Scientist: What surface does this 74-residue minibinder cover on its target, a DUF4364 family protein from Peptoclostridium?

The target sequence is: MFENSSKESAIQKLLILYIFKSIDFGLTNSQLTQIIMETELMNYFLFKQYIAELTENALVTEDSNSNNQRYNITTKGMQTLNYFISRIPYATREKIDFYLLQSKDRLVKDTQIKSNFKKISEHEYAVELSVIENNASLIDLSISLPSNKQARLICENWKKNANSLYGDILQLLIK

The starting binder is: DDDDDVDEKIEELLEKLRKKFGLSDDEFEKVKSIAKTFAEMMNMDDDSSEEDFQYFYDMFAEVIKKMQEEEEEQ

Modelled complex:
Amino acid sequence: MFENSSKESAIQKLLILYIFKSIDFGLTNSQLTQIIMETELMNYFLFKQYIAELTENALVTEDSNSNNQRYNITTKGMQTLNYFISRIPYATREKIDFYLLQSKDRLVKDTQIKSNFKKISEHEYAVELSVIENNASLIDLSISLPSNKQARLICENWKKNANSLYGDILQLLIK
Amino acid sequence: DDDDDVDEKIEELLEKLRKKFGLSDDEFEKVKSIAKTFAEMMNMDDDSSEEDFQYFYDMFAEVIKKMQEEEEEQ
């Protein structure tokens, strides 16, 4: 399940690059995860591994200066894709193109990442975490924690990592 | 450490391709750059199989054909 041959690994990484070629803007982790899951190109574990490897190898960049971390294909990534694009079956390229054509307007809308906490009692802090896209909640979490330090740390981690954490949570719930 | 060994194997395959397709110095340097990237995409290392190296060779034969076709479209 979580094991791929070297050939399959290369092809699945090319599929991720192809998404960027087919769409003309950077994507958040949440948007890219949604595309991968709805098109069923690979499982979430492999996607998480491959996007990290693509970033490490400078085929994709990650812009961490905004509220939402966005990935984009690099010149090196686009050149690599263009040399190997024929290794992606035509039917698979059509599937991606069709999905993105139908979904582009939904995907371009802003994503909001929210975290907040408040003290309920001396040993209870209520933490609220959410990811909102297109004015709809993708996920809302309410968590009770015993300390201010834990509440603050989780809120800070959510703001930095919400898109990745959203994918992790979905994987755990889907199995 | 182990990366150095796989790099040598890849360079041997690229030299075979250089001779087969008669690559110029400029073409060969471009192929080497693309090959390093693709080897990383395949997660190639010392434990990579003969089948992986054959797939790598076959892929780069195709890349070189594309490069030479583009140069003929003056």
């Amino acid at each position: 399940m979580f094991e791929n041959s070297s050939k399959e690994s290369a092809i699945q990484k090319l599929l991720i690059l192809y998404i960027f070629k087919s769409i003309d803007f950077g994507l958040t982790n949440s948007q890219l995860t949604q595309i991968i899951m709805e098109t069923e190109l690979m499982n979430y574990f492999l996607f998480k591994q491959y996007i990290a490897e693509l970033t490490e190898n400078a085929l994709v960049t990650e812009d961490s200066n905004s509220n939402n971390q966005r990935y984009n294909i690099t010149t090196k990534g686009m050149q690599t894709l263009n040399y190997f694009i024929s290794r992606i079956p035509y039917a698979t390229r059509e599937k991606i193109d069709f999905y993105l054509l139908q979904s582009k307007d939904r995907l371009v809308k802003d994503t909001q990442i929210k975290s907040n906490f408040k003290k309920i009692s001396e040993h209870e802090y209520a933490v609220e975490l959410s990811v909102i896209e297109n004015n709809a909640s993708l996920i809302d979490l309410s968590i009770s924690l015993p300390s201010n330090k834990q509440a603050r740390l989780i809120c800070e981690n959510w703001k930095k990592n919400a898109n990745s954490l959203y994918g992790d949570i979905l994987q755990l719930l889907i199995k | 450490d182990d990366d150095d060994d796989v790099d040598e194997k890849i360079e041997e395959l690229l030299e075979k391709l250089r001779k087969k397709f008669g690559l110029s110095d400029d073409e060969f340097e471009k192929v080497k750059s693309i090959a390093k990237t693709f080897a990383e995409m395949m997660n190639m290392d010392d434990d990579s199989s003969e089948e992986d190296f054959q797939y790598f060779y076959d892929m780069f034969a195709e890349v070189i054909k594309k490069m030479q076709e583009e140069e003929e479209e003056q």

Colleague: It covers a mostly helical surface. Target A10, L14, L59, Y83 and F84 form a largely nonpolar patch, bordered by polar and charged residues such as S6, K13, N57, K76 and R87. The binder lays its second and third helices across it. Every structure and binding effect we discuss is computed, with nothing measured.

Scientist: What is your best estimate of whether the binder mutations F38->W + E62->R strengthen, weaken or preserve binding?

Colleague: They preserve it, by this estimate. In helix 2, tryptophan keeps the contacts with target A10 and F84 and also reaches L14. In helix 3, arginine gives up a hydrogen bond to target S86 and a salt bridge with R87, leaving like charges close together. Gain and loss may cancel. The start remains the incumbent, the best design so far, on which each trial builds.

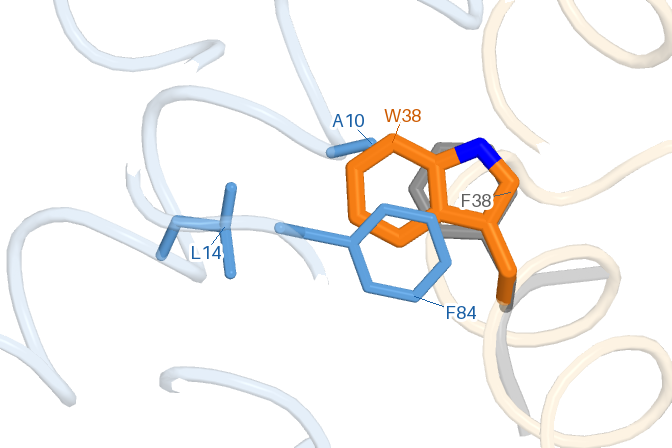
F38->W beside target A10, L14 and F84, with the old side chain gray, the new one orange and target residues blue. Dashes in these pictures mark polar contacts in a single prediction; the text goes by what most predictions agree on, which may be fewer bonds.

Scientist: Is it correct to say that N43->H + M59->R outperforms the incumbent?

Colleague: No, predicted performance is on par, so neither is kept. Loop residue N43 only grazes the target, whereas histidine hydrogen-bonds to its K13 and E53. In helix 3, arginine loses methionine's contact with target F84 and brings positive charge near R87, perhaps offsetting those bonds.

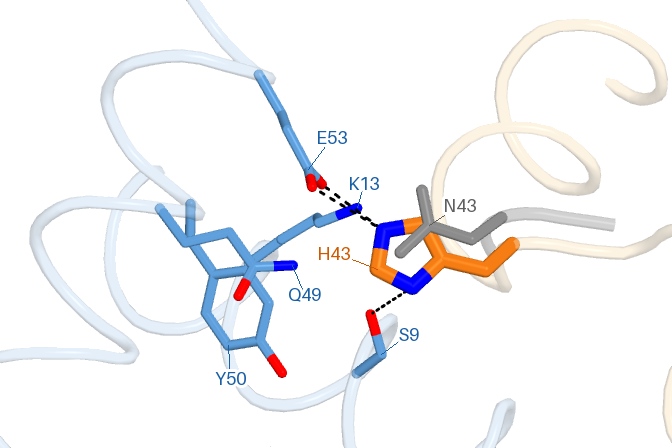
N43->H with target S9, K13 and E53.

Scientist: Is binding enhanced by E62->D + K66->Q?

Colleague: No, it is essentially unaltered in the prediction, and the incumbent stays. The shorter acid keeps the salt bridge with target R87 but loses the bond to S86. Binder K66 only brushes the target, and glutamine makes no lasting contact. Binder V63 also comes off target Y83.

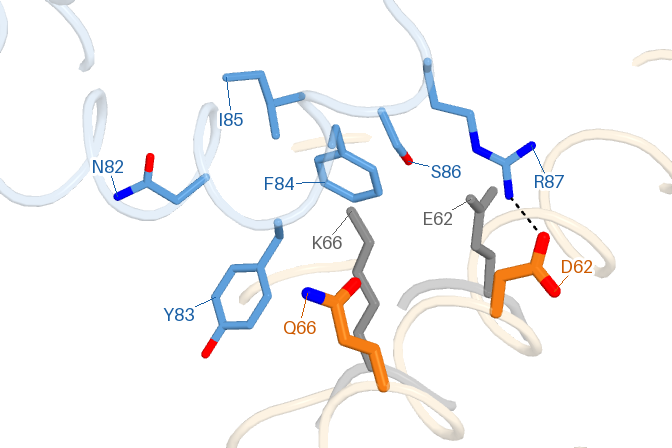
E62->D + K66->Q near target Y83, S86 and R87.

Scientist: Does E40->L + M59->D strengthen, weaken or preserve binding?

Colleague: It weakens it, by this estimate. Leucine rests against target N57 as glutamate does. Aspartate loses target F84 and forms a salt bridge with R87, while binder E62 loses its own. Giving up nonpolar contact merely to exchange salt bridges may be the cost, though neither mutation is isolated.

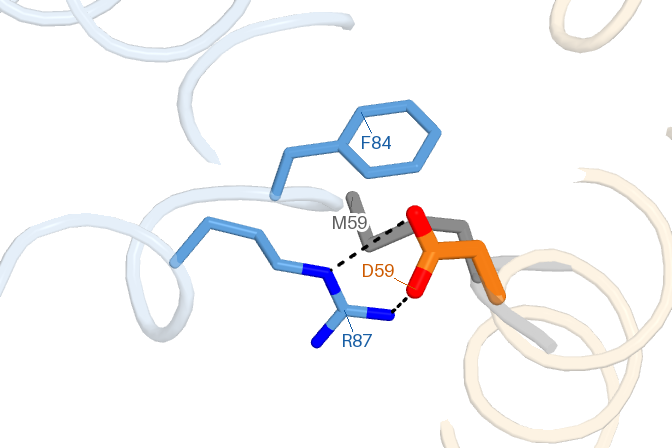
M59->D beside target F84 and R87.

Scientist: Would you say F38->L + D52->Y outperforms the incumbent?

Colleague: No, it is predicted to underperform. Leucine still touches target F84 but no longer reaches A10. Tyrosine, in helix 3, hydrogen-bonds to the backbone of target S6 and lies against S6 and K7, while binder M42 loses its packing against S6. Either the smaller residue at 38 or the bulkier one at 52 could be responsible.

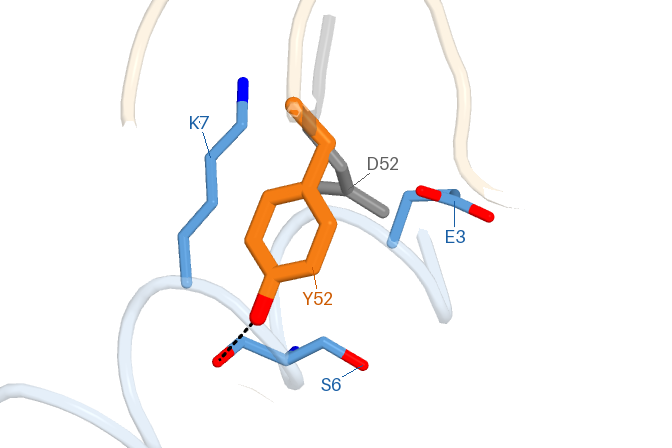
D52->Y with target E3, S6 and K7.

Scientist: Is binding enhanced by T37->I?

Colleague: No, modelled binding is essentially unaltered, so threonine stays. Both side chains sit in helix 2 against target L59, K76 and T80. Both branch near the backbone, suggesting that shape matters more here than threonine's hydroxyl.

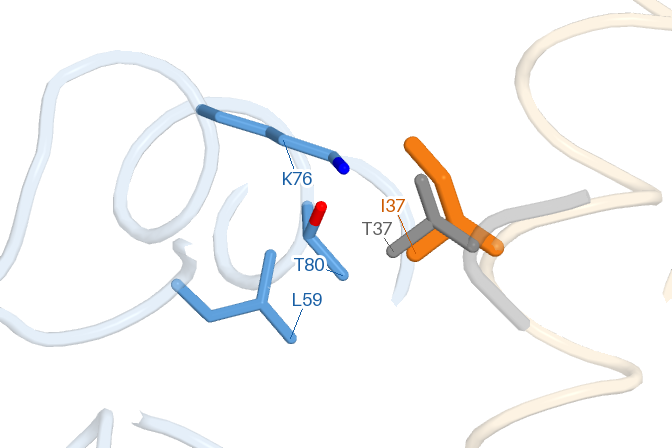
T37->I among target L59, K76 and T80.

Scientist: What is your estimate for F38->H + M59->Q?

Colleague: Predicted binding weakens greatly. Histidine keeps target F84 but loses A10, while glutamine retains methionine's neighbours, target F84 and R87. Both put polar groups against a nonpolar ring, so the likely cost is shedding water without compensating hydrogen bonds.

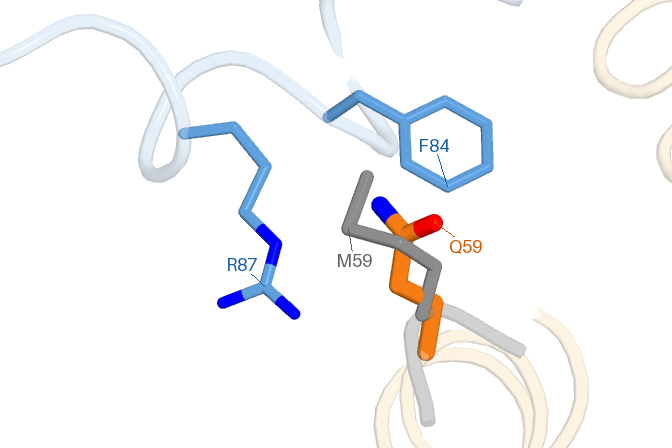
M59->Q beside target F84 and R87.

Scientist: Is it correct that F38->Y + M41->F outperforms the incumbent?

Colleague: No, it is predicted to underperform badly. No reliable bound arrangement emerges, so there are no new contacts to read. In the incumbent, M41 of helix 2 nestles among target A10, K13, L14 and L59. A rigid ring may not fit where flexible methionine does, but this trial alone cannot separate the mutations.

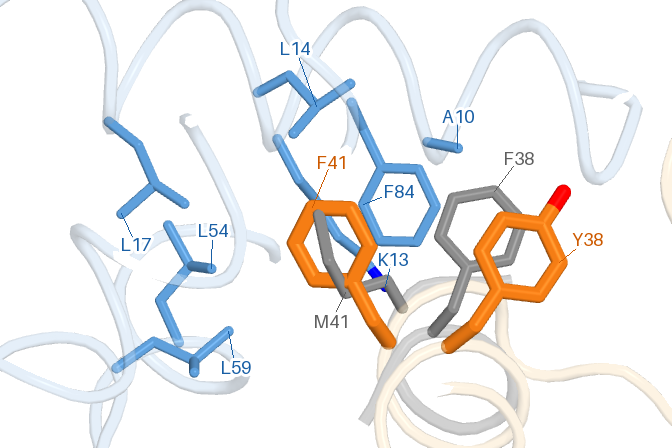
F38->Y + M41->F with target A10, K13, L14, L59 and F84.

Scientist: Is binding enhanced by M67->V?

Colleague: Yes, predicted binding is enhanced, and this becomes the incumbent. Valine, late in helix 3, keeps methionine's contact with target Y83. Binder K66 and E70 now also settle against that ring, and E70 hydrogen-bonds to it. The shorter side chain plausibly lets its neighbours close in.

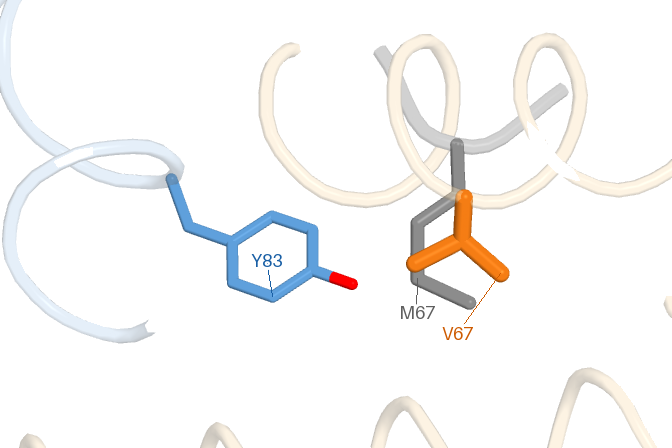
M67->V beside target Y83.

Scientist: Does F38->Y + S48->T strengthen, weaken or preserve binding?

Colleague: It strengthens it, by this estimate, and both are carried forward. Tyrosine keeps target A10 and F84 and adds L14. In the binder's loop, threonine just skims target S6, where serine has no stable contact. Tyrosine's reach is an appealing explanation, though not isolated. Its acceptance here also points to M41->F as the likelier problem in the earlier pair.

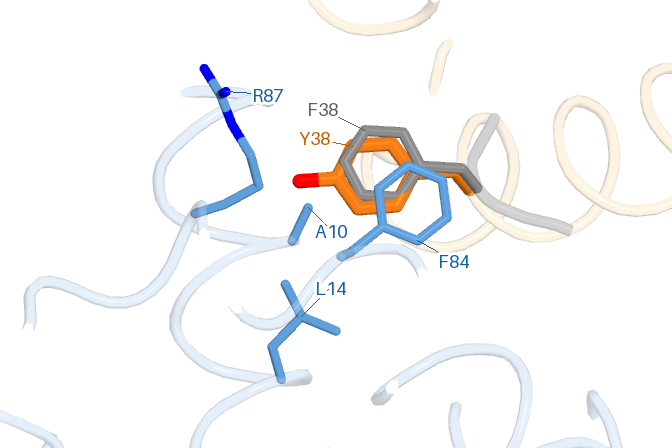
F38->Y with target A10, L14 and F84.

Scientist: Does E62->Y outperform this incumbent?

Colleague: No, it falls far behind in the prediction. Glutamate's bonds to target S86 and R87 vanish, tyrosine finds no lasting partner, and binder Y38 loses target L14. Yet arginine also forfeits those bonds and ties when paired with F38->W, so their loss may not be the whole explanation.

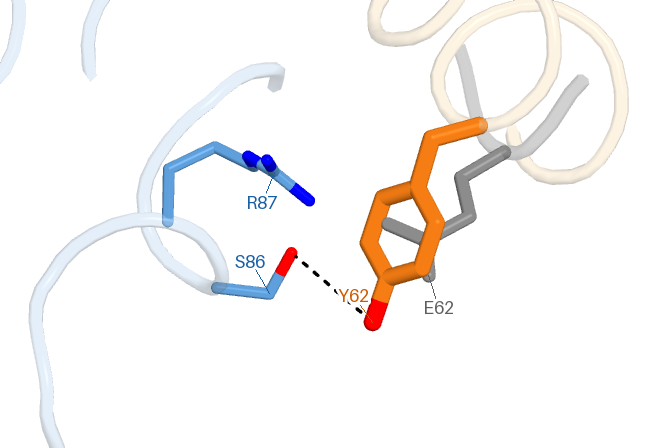
E62->Y near target S86 and R87.

Scientist: Is binding enhanced by Y55->W?

Colleague: No, computed binding is sharply diminished. Tyrosine in helix 3 leans on target K7, and tryptophan adds A10 and R87. Binder E40 gains bonds to target N57 and K76, and binder M41 trades target A10 for L54. Meanwhile binder T37 loses target L59, and binder Y38 loses target L14. The larger ring seems to shift helix 2 out of its fit, despite the added contacts.

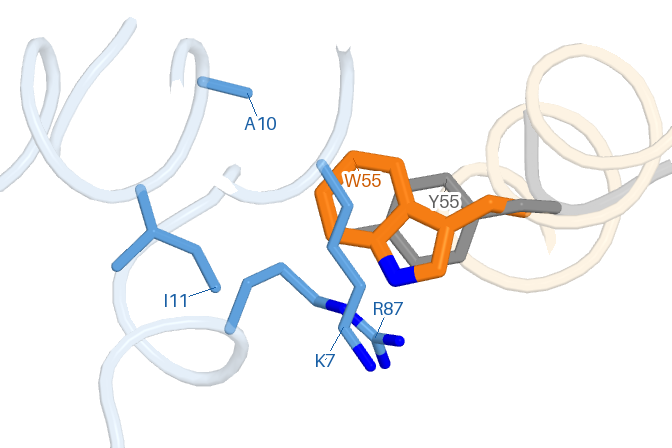
Y55->W among target K7, A10, I11 and R87.

Scientist: What is your best estimate for K66->D?

Colleague: It greatly weakens predicted binding. In this incumbent, lysine lies along target Y83 and hydrogen-bonds to the backbone of N82 and Y83. Aspartate, short and unable to donate such bonds, loses contact. Helix 2 changes too: binder Y38 loses target L14 and binder M41 loses target A10, suggesting a wider shift.

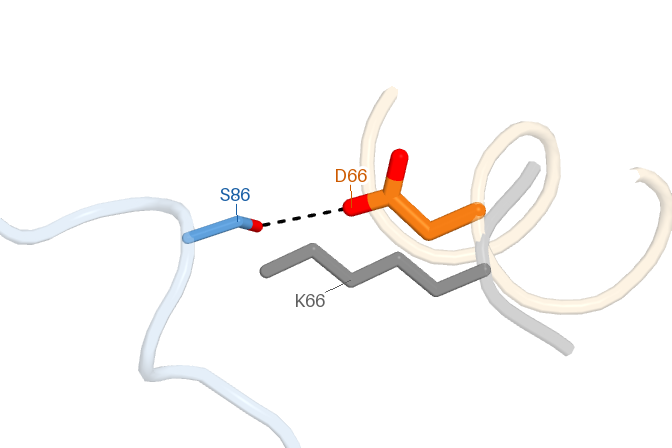
K66->D near target S86, with the old binder laid onto the new pose.

Scientist: Is it correct to say that T37->D + D52->K outperforms the incumbent?

Colleague: No, it is predicted to underperform by a wide margin. Aspartate gains a salt bridge with target K76 but abandons L59 and T80. Lysine rests on target S6, which binder D52 only grazes, and binder Y38 and M41 suffer the same losses as in the previous trial. Since isoleucine is tolerated at 37, charge may suit that partly nonpolar site poorly, although lysine could contribute.

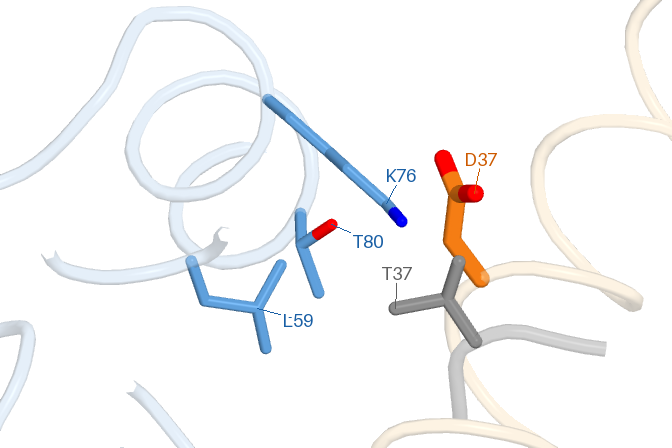
T37->D among target L59, K76 and T80.

Scientist: Is binding enhanced by D4->A + I34->A?

Colleague: No, it is diminished in the model. Position 4, in helix 1, makes no sustained contact either way. Alanine at 34, in helix 2, still meets target Y83 and F84, but binder K30 loses its hydrogen bond to target Y83, and binder Y38 loses target L14. Isoleucine's bulk probably supports this region, though the mutations are not separated.

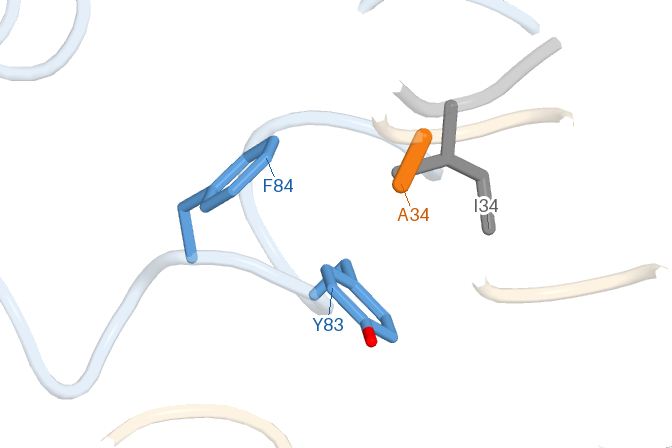
I34->A beside target Y83 and F84.

Scientist: Does F60->M + K66->Q strengthen, weaken or preserve binding?

Colleague: It strengthens it, by this estimate, and both join the incumbent. Methionine in helix 3 takes over phenylalanine's contact with target F84. Glutamine stays against target Y83, though without lysine's backbone hydrogen bonds in this model. These contacts don't explain the gain.

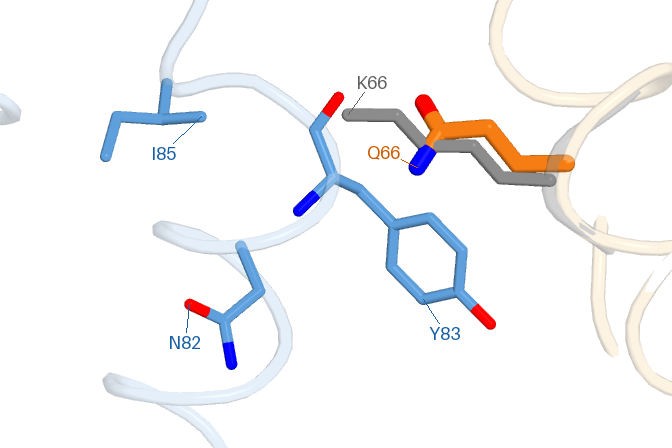
K66->Q with target N82, Y83 and I85.

Scientist: Would you say M59->A outperforms that design?

Colleague: Yes, it is predicted to outperform it, and is kept. Alanine still touches target F84 and R87, while binder D52 gains packing and a hydrogen bond to the backbone of target S6. A small nonpolar residue may let helix 3 seat better, without the polarity of the arginine, aspartate and glutamine tried here.

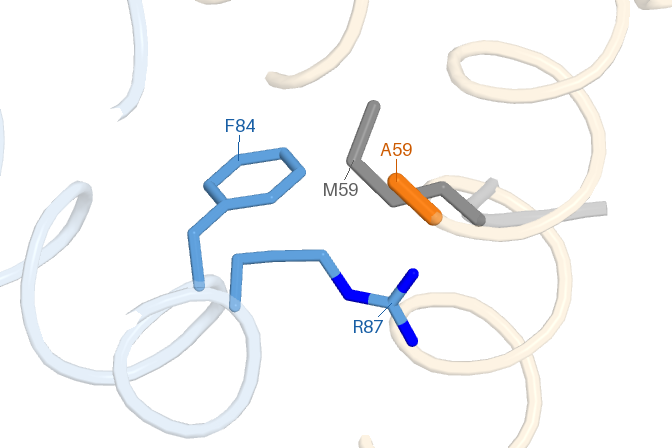
M59->A beside target F84 and R87.

Scientist: Is binding enhanced by Y38->F + E40->N?

Colleague: No, predicted binding is essentially unaltered, so the incumbent stands. Phenylalanine loses target L14, while asparagine turns a glancing contact with target N57 into a hydrogen bond. Binder N43 swaps target E53 for S9 and K13, binder E62 regains its salt bridge with target R87, and binder T37 loses target T80. These exchanges may balance.

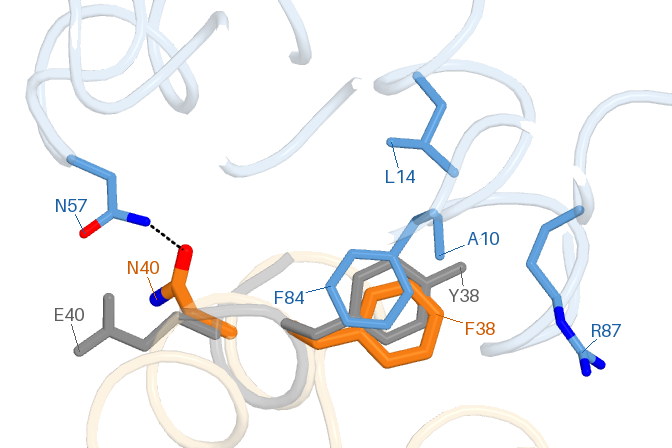
Y38->F + E40->N with target A10, L14, N57 and F84.

Scientist: Which design is best overall?

Colleague: The one carrying F38->Y + S48->T + M59->A + F60->M + K66->Q + M67->V. It is predicted to bind far better than the start, with a confidently modelled interface.

Its sequence is: DDDDDVDEKIEELLEKLRKKFGLSDDEFEKVKSIAKTYAEMMNMDDDTSEEDFQYFYDAMAEVIKQVQEEEEEQ

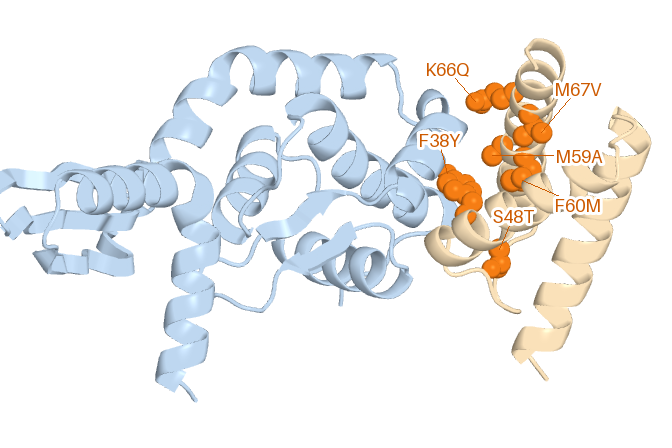
The whole final complex, with the target pale blue, the binder pale orange and side chains that differ from the start as orange spheres.

Scientist: So what does this target want from a binder?

Colleague: The predictions favor closely fitted nonpolar packing. On binder helix 2, that means a bulky I34 against target Y83 and F84, an uncharged branched residue at 37, a large aromatic at 38 spanning target A10 and F84, and flexible methionine at 41 by target L14 and L59.

On helix 3, they favor modest size: alanine at 59, valine at 67, and tyrosine over tryptophan at 55. Binder M60 and V63 cover target F84, while binder K30, Q66 and E70 hydrogen-bond to target Y83 in the final model. Glutamate or aspartate at 62 suits target R87.

They disfavor aspartate at 66 and tyrosine at 62. Paired mutations also caution, less conclusively, against alanine at 34, aspartate at 37, leucine or histidine at 38, phenylalanine at 41, and aspartate or glutamine at 59. Extra contacts appear to be worth little when they disturb the packing on target A10, L14 and L59.